Q: The target is a DUF3558 domain-containing protein from Actinomyces: MTSAGCGLIGGSDDPTRAPSTPLADVTICGVFPNQELQETLGFNTYWYDYITGPTSNVETGESGYRYSCDIDSDSSPFGLLNIDYGIRTNLNTGYGLVEFDDIPVEYPDTAREVTFEGVEGEGWAWTDSVDIYVAWRYNDTQVLLARLTYWGPEEGLDEQVEKFHAILEPALAQIPELASATPTHVTVPSPTPEAEDTASSTDD

The starting nanobody, numbered sequentially along its chain, is: QLQLVESGGGLVQAGGSMRLSCAASGSGDTIFSGWHRQAPGKQRELVAAIIRDYTEYDDSVKGRFTISRDNTKNTVYLQMNSLKVEDTAVYYCARRLRGQGGIDYWGQGTQVTVSS

Here is the predicted structure of the unmutated complex.
Amino acid sequence: MTSAGCGLIGGSDDPTRAPSTPLADVTICGVFPNQELQETLGFNTYWYDYITGPTSNVETGESGYRYSCDIDSDSSPFGLLNIDYGIRTNLNTGYGLVEFDDIPVEYPDTAREVTFEGVEGEGWAWTDSVDIYVAWRYNDTQVLLARLTYWGPEEGLDEQVEKFHAILEPALAQIPELASATPTHVTVPSPTPEAEDTASSTDD
Amino acid sequence: QLQLVESGGGLVQAGGSMRLSCAASGSGDTIFSGWHRQAPGKQRELVAAIIRDYTEYDDSVKGRFTISRDNTKNTVYLQMNSLKVEDTAVYYCARRLRGQGGIDYWGQGTQVTVSS
């Protein structure tokens, strides 16, 4: 008899899976200390991907730089962290496009102004469904959106927002410089090479 | 690009059952699959999700709704039992793919109407 929530086809009643072995990387996505992700968010990060380099605003043609980070952890309730920094005036929240200045109108019950020590700009934090968001506007065109997927008891949400803020604070100062540095695309673990490894022997 | 198509909606009497399907065309490593609903005059709300290997449900549907997937058909389902008039809404499926900066893909929606 299953007593856990139903959601997968099958007869097993064991909802628990052993966490993956955490990556040994000291720094995740070029800016997040792995130890801080573990200690503050409870992350067991087993996969991440980040991209930096030139970009342009598809609506205006303005040139600039981007930083994108995706972190996958198999810890519950925190499993996913996404960061997108670039040139734009709206935010793709995954639930739709939101203008930065419209955040308090679209999310009147949860939106709150935030600041980050040592970082010029202005920001909002809010929640929508299972996600905790932080948006930061460095200037008129340079905007960051951070999304932490959280599925846990509602009474813990404010604590999780504060933890997310704490993780982001040291990173926000670094991201614009990292975005404009040497273009980078890192995926960890590295993907399997496109060409098939022709080593068919087990002599190795 | 990923495209999602919902099907299975329609009219049903209270107490009845209905199964929604969300077939995906395109590829990518899905890390989040969800069913949302929006009733007239209300905000869109998430009712069921698969996050990695875990399922989660809104309290209003626990015990009545079941989300599941068939990876061989690239399809996610929502089984809705013991339907109530309050379940009347447009139902949307959504997915998030790994490595896309958290971009979600949405279907166009399917109407579910529960009559008393």
């Amino acid at each position: 008899m299953t007593s856990a929530g139903c959601g997968l086809i099958g007869g097993s009643d064991d909802p628990t899976r052993a966490p993956s072995t955490p990556l040994a990387d000291v720094t995740i996505c070029g800016v997040f200390p792995n130890q801080e992700l573990q200690e503050t968010l409870g992350f067991n990060t087993y996969w991440y991907d980040y991209i930096t380099g030139p970009t342009s605003n598809v609506e205006t043609g303005e040139s600039g730089y981007r930083y994108s980070c995706d972190i996958d952890s198999d810890s519950s309730p925190f499993g996913l962290l996404n960061i997108d920094y670039g040139i734009r005036t709206n935010l793709n929240t995954g639930y739709g496009l939101v203008e930065f200045d419209d955040i308090p109108v679209e999310y009147p019950d949860t939106a709150r102004e935030v600041t980050f020590e040592g970082v010029e700009g202005e920001g909002w934090a809010w929640t929508d469904s299972v996600d905790i968001y932080v948006a930061w506007r460095y200037n008129d065109t340079q905007v960051l959106l951070a999304r932490l997927t959280y599925w846990g008891p509602e009474e813990g949400l404010d604590e999780q927002v504060e933890k997310f803020h704490a993780i982001l604070e040291p990173a926000l100062a670094q991201i614009p410089e990292l975005a404009s540095a040497t273009p980078t695309h890192v995926t960890v673990p590295s993907p399997t090479p496109e060409a098939e490894d022709t080593a068919s022997s087990t002599d190795d | 690009q990923l495209q999602l198509v919902e099907s299975g909606g329609g009219l049903v009497q209270a107490g009845g059952s209905m199964r929604l399907s969300c077939a995906a065309s395109g590829s990518g490593d899905t890390i989040f699959s969800g069913w949302h609903r929006q009733a007239p005059g209300k905000q869109r709300e998430l009712v069921a999700a698969i996050i990695r290997d875990y399922t989660e449900y809104d309290d209003s549907v626990k015990g009545r709704f079941t989300i599941s997937r068939d990876n061989t058909k690239n399809t996610v389902y929502l089984q809705m039992n013991s339907l109530k008039v309050e379940d009347t809404a447009v139902y949307y499926c959504a997915r998030r793919l790994r490595g896309q900066g958290g971009i979600d893909y949405w279907g166009q929606g399917t109407q579910v109407t529960v009559s008393s």

A: All structures and effects here are computed rather than measured, and each outcome comes from comparing predicted interfaces.

Q: What does D104H do in the binder's CDR3?

A: It is predicted to be harmless, and the template stays. A salt bridge to target R147 gives way to a hydrogen bond with the target's G94 backbone and contact with Y95, which may compensate.

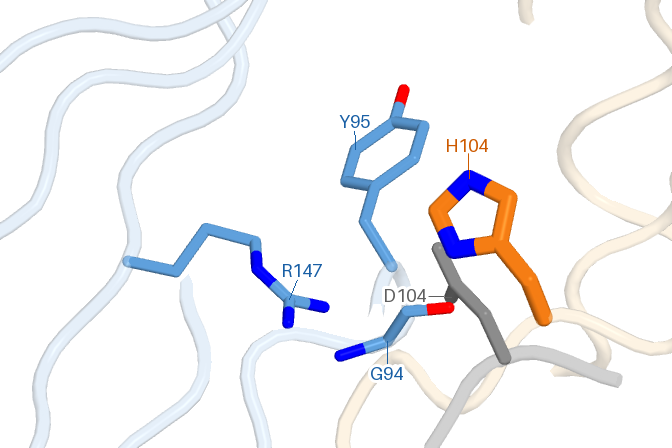
D104H, with the old side chain gray, the new one orange, and target G94, Y95 and R147 blue. Here and below, any dashes link polar atoms that lie close in one sampled model; a bond that most other predictions lack is treated as absent in the text.

Q: What about R98W, in the same loop?

A: Predicted binding is reduced. Tryptophan still lies against target W47, but loses arginine's salt bridge to D72 and hydrogen bond to Y46. Packing alone seems a poor substitute.

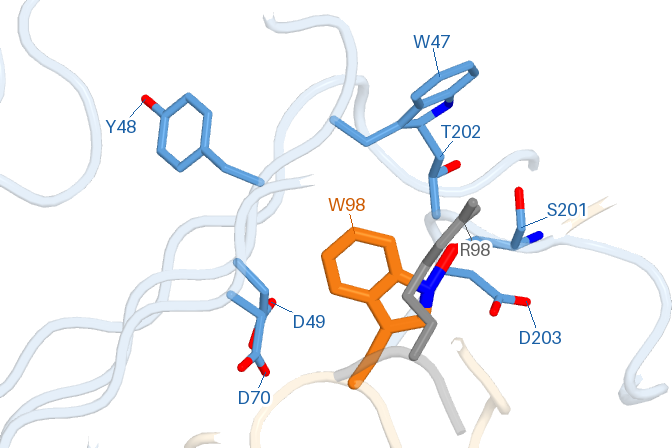
R98W with target W47, Y48, D49 and D70.

Q: And R52Y in CDR2?

A: This replacement is predicted to be harmful. Tyrosine keeps the hydrogen bond to target Y46 and meets R17 and F78, but cannot form the salt bridge to D72. The lost charge may matter, though the binder also shifts and loses contacts elsewhere.

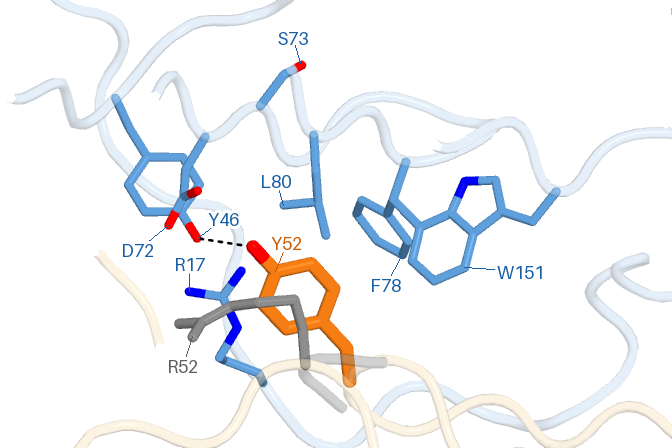
R52Y with target R17, Y46, D72 and F78.

Q: How does A49L/R96K/R98Y fare, spanning CDR2 and CDR3?

A: Predicted binding is greatly reduced. In the template, these positions contact target W151, D131 and D72, respectively. The mutant cannot be placed reliably, so its contacts are unknown and no single replacement takes the blame.

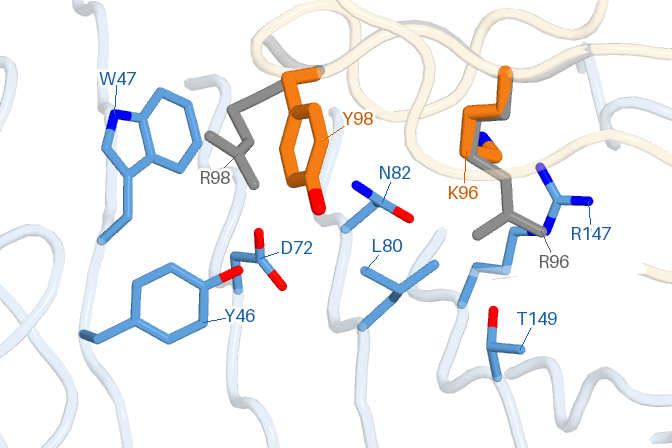
R96K/R98Y laid onto the template's pose, with target Y46, W47, D72, N82 and R147.

Q: What happens with R96S alone?

A: It is predicted to be very harmful. Binder R96 forms a salt bridge with target D131 and hydrogen bonds to N82 and T149. With serine no dependable pose emerges, suggesting that the long, charged side chain anchors CDR3.

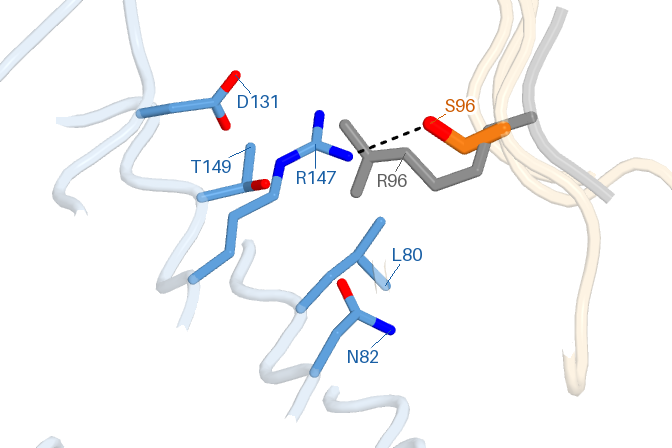
R96S with target N82, D131, R147 and T149.

Q: What does the charge reversal E56K do in CDR2?

A: Predicted binding is improved, and this mutant becomes the template. Lysine stays against target W151, exchanging glutamate's hydrogen bond with that residue for one to the S129 backbone. Its amine can donate to a backbone carbonyl, which may explain the gain.

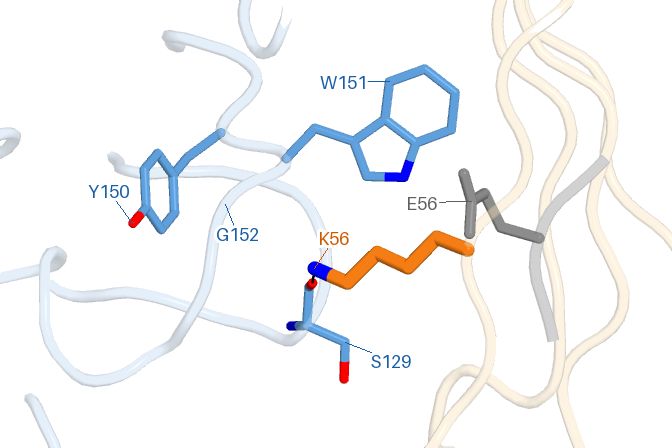
E56K with target S129 and W151.

Q: How does R98Y fare as a single replacement?

A: It is predicted to be harmful. Tyrosine touches target Y46 and D72 and hydrogen-bonds to R17, but these contacts apparently do not make up for arginine's salt bridge to D72.

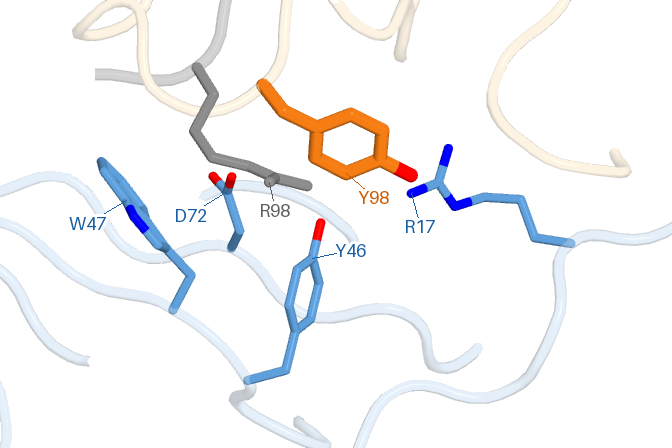
R98Y with target R17, Y46, W47 and D72.

Q: And I51L in CDR2?

A: It is predicted to be helpful and joins the template. Isoleucine contacts target W151, while leucine reaches L80 too. Its different branching may fit this hydrophobic patch better in this template.

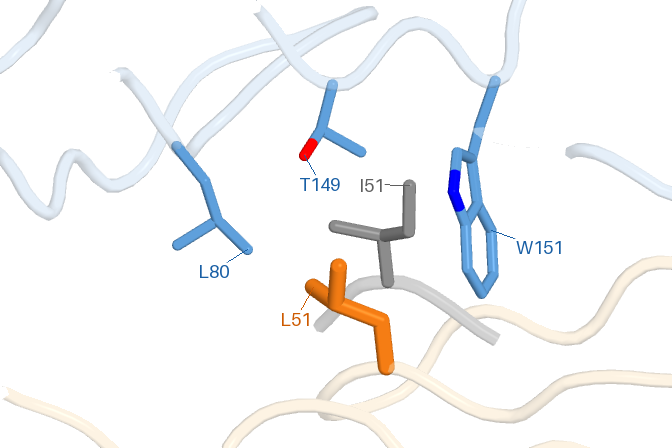
I51L with target L80, T149 and W151.

Q: What does R96A do in CDR3?

A: Predicted binding is sharply reduced. Alanine makes no lasting contact, giving up the salt bridge to target D131 and the hydrogen bond to T149. Like serine, it probably lacks the reach and charge this site needs.

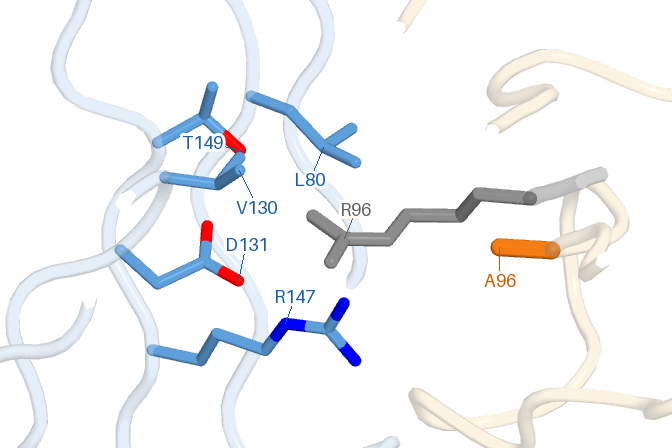
R96A with target D131, R147 and T149.

Q: What about K56S/G99H/Q100H, across CDR2 and CDR3?

A: The combination is predicted to be very harmful. Binder S56 still touches target W151 but loses the bond to S129. Binder H99 bonds to target D49 and D70, where glycine made little contact, while position 100 still only grazes D70. Nearby, binder G101 loses its backbone bonds to target D70 and N82. The loop may be distorted, but the three effects cannot be separated.

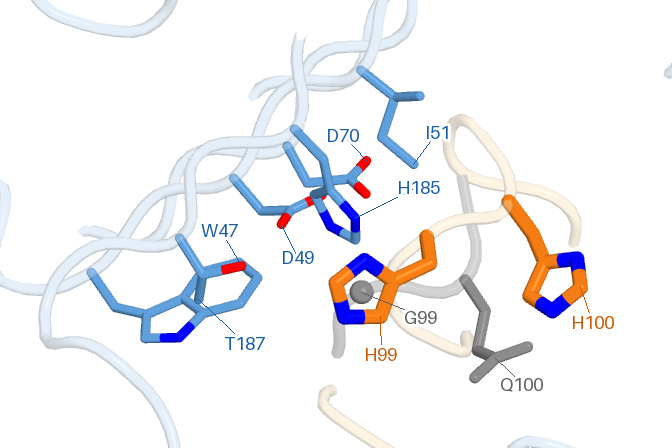
G99H/Q100H with target W47, D49 and D70.

Q: How does T55D fare in CDR2?

A: Predicted binding is reduced. Threonine only brushes target G7, L8 and W151, and aspartate finds no stable partner. The binder shifts and its L51 leaves target W151, but the direct contacts do not explain the result.

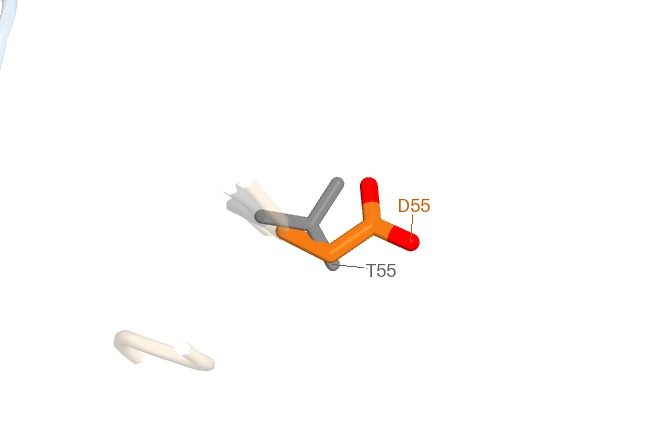
T55D, with the old binder laid onto the new pose and no target residue near enough to draw.

Q: What does F32L/Y54F/D104Y do, with one replacement in each CDR?

A: Predicted binding is improved, and all three enter the template. Binder L32 keeps contact with target W151 but leaves V130. Binder F54 also keeps target W151, exchanging S12 for F78. Binder Y104 rests on target G94 instead of pairing with R147. A better hydrophobic fit around target F78 and W151 is plausible, though no replacement can be credited alone.

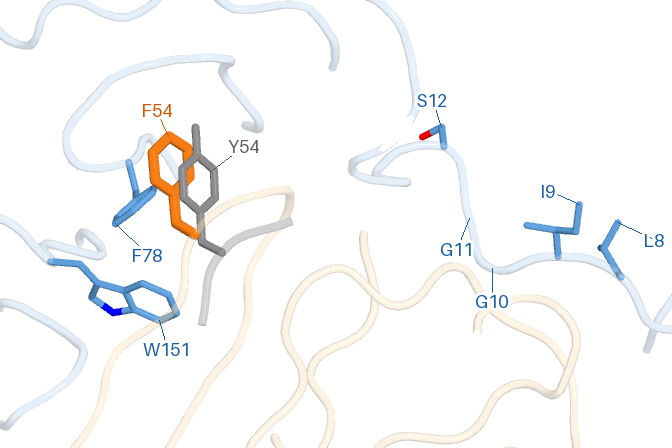
Y54F with target S12, F78 and W151.

Q: What if L51I restores the original CDR2 residue?

A: Predicted binding is unchanged, so the template keeps leucine. Isoleucine holds target L80 and W151 but loses F78, while binder D53 gains a salt bridge to target R17. Leucine's earlier advantage seems to depend on its surroundings.

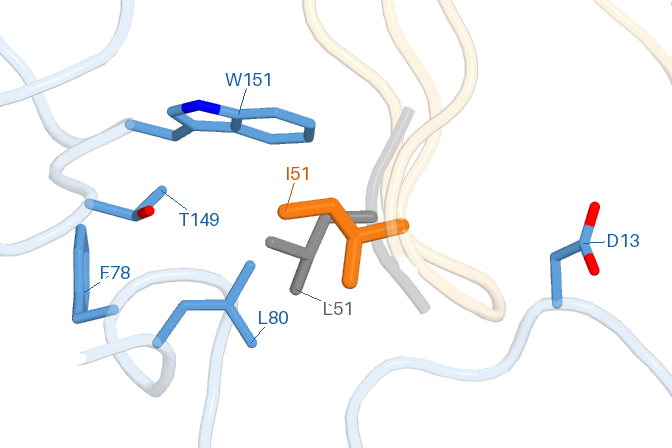
L51I with target F78, L80 and W151.

Q: And G101L in CDR3?

A: It is predicted to be harmless, and is not carried forward. The backbone bond to target D70 survives, another forms to R147, and the side chain meets target S68 and D84. There appears to be room for leucine, but the added contacts bring no clear benefit.

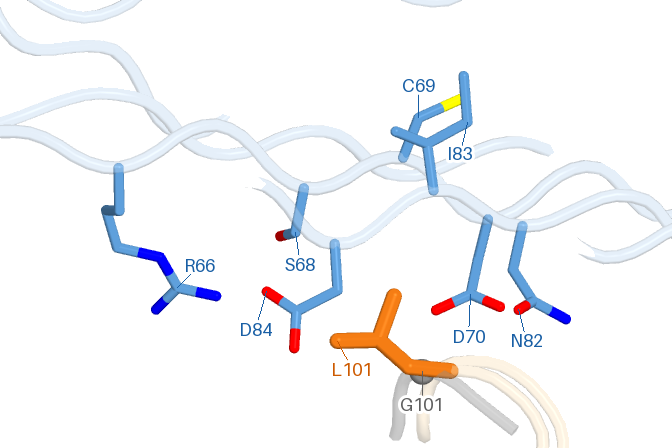
G101L with target S68, D70 and D84.

Q: What happens with R98D?

A: Predicted binding is greatly reduced. Arginine's contacts with target Y46, W47 and D72 vanish, and a negative charge now sits beside D72, probably turning attraction into repulsion.

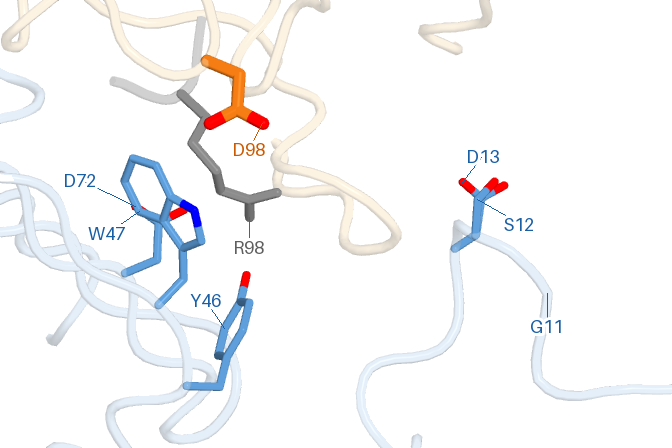
R98D with target Y46, W47 and D72.

Q: How about G102E, further along CDR3?

A: It is predicted to be very harmful. Glycine's backbone bond to target R147 is lost. Glutamate gains a salt bridge to target R88 but presses against the acidic D84, so repulsion and the missing bond likely outweigh the new pairing.

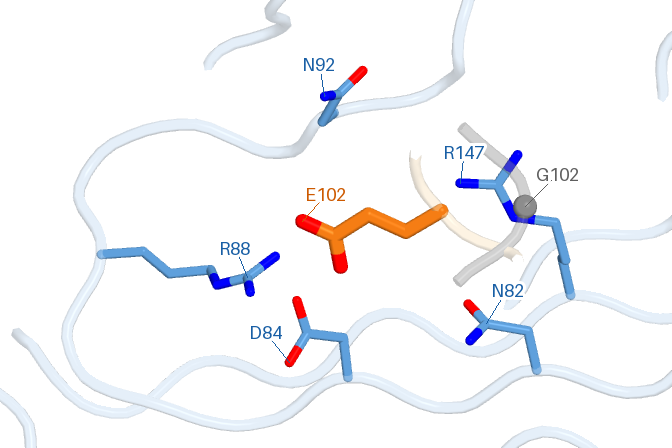
G102E with target D84, R88 and R147.

Q: What does R98F do?

A: Predicted binding is strongly reduced. Phenylalanine lies against target W47 and D72 as arginine does, yet offers neither the salt bridge nor the hydrogen bond to Y46. This again suggests that filling the space is not enough.

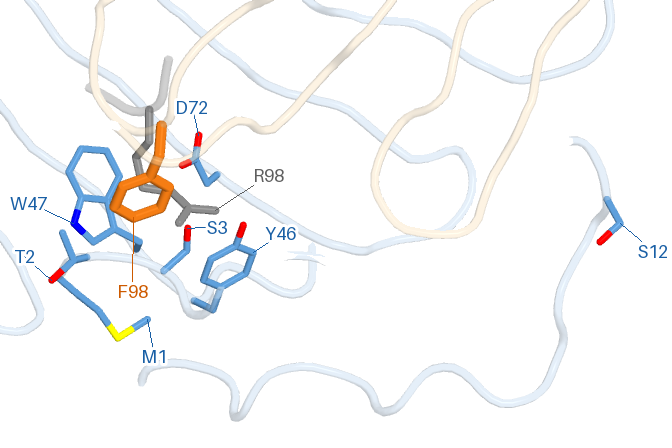
R98F with target Y46, W47 and D72.

Q: And I31R/R98Y/Y104D, in CDR1 and CDR3?

A: This mutant is predicted to be very harmful. Binder R31 keeps isoleucine's contact with target L80 and adds salt bridges to D70 and D72. Binder D104 regains its bridge to target R147, while binder Y98 trades the bridge to target D72 for a hydrogen bond and loses Y46. R98Y probably contributes, given its earlier result alone, but the others' shares are unresolved.

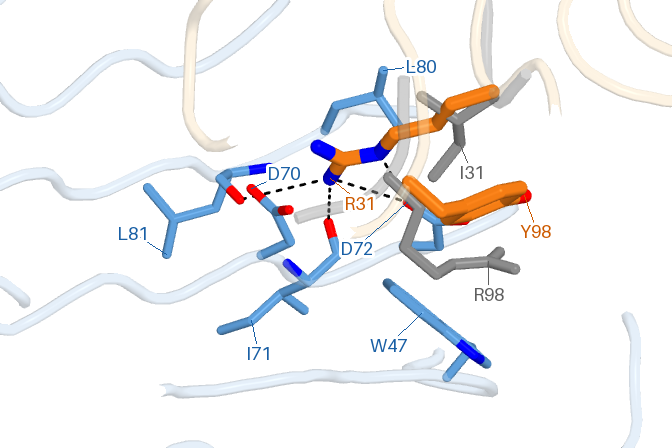
I31R/R98Y, with the old binder laid onto the new pose, beside target W47, D70, D72 and L80.

Q: Which design ranks best overall?

A: The template carrying F32L/I51L/Y54F/E56K/D104Y does. Its interface is modelled with confidence, and predicted binding is greatly improved over the start. Its sequence is: QLQLVESGGGLVQAGGSMRLSCAASGSGDTILSGWHRQAPGKQRELVAAILRDFTKYDDSVKGRFTISRDNTKNTVYLQMNSLKVEDTAVYYCARRLRGQGGIYYWGQGTQVTVSS

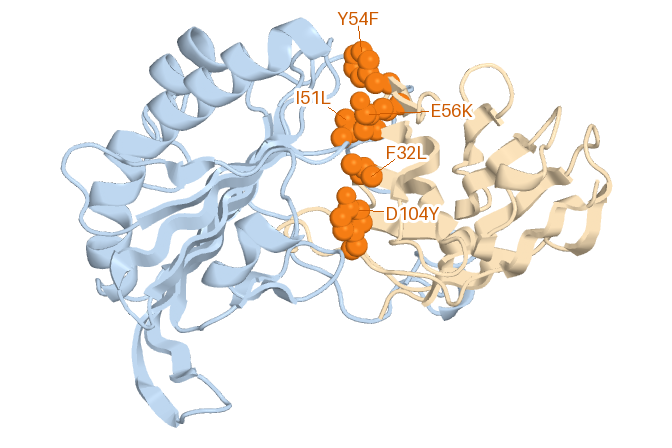
The whole complex, with the target pale blue, the binder pale orange, and side chains that differ from the start as orange spheres.

Q: What does this target want from a binder?

A: The predictions favor two CDR3 arginines, R96 facing target D131 and R98 facing target D72, Y46 and W47. The same loop's backbone bonds to target D70 and R147, with glycine preferred over glutamate at binder position 102 and leucine tolerated at 101.

They also favor hydrophobic side chains over target F78, L80 and W151, supplied by binder I31, L32, A49, L51 and F54, and a lysine at binder position 56 that reaches the target's S129 backbone. Binder position 104, beside target G94, accepts a ring and does not appear to need a salt bridge.

The binder replacements to avoid are small residues at 96, aromatic or acidic ones at 98, tyrosine at 52, aspartate at 55 and glutamate at 102. Extra contacts, even salt bridges, do not by themselves mean better predicted binding.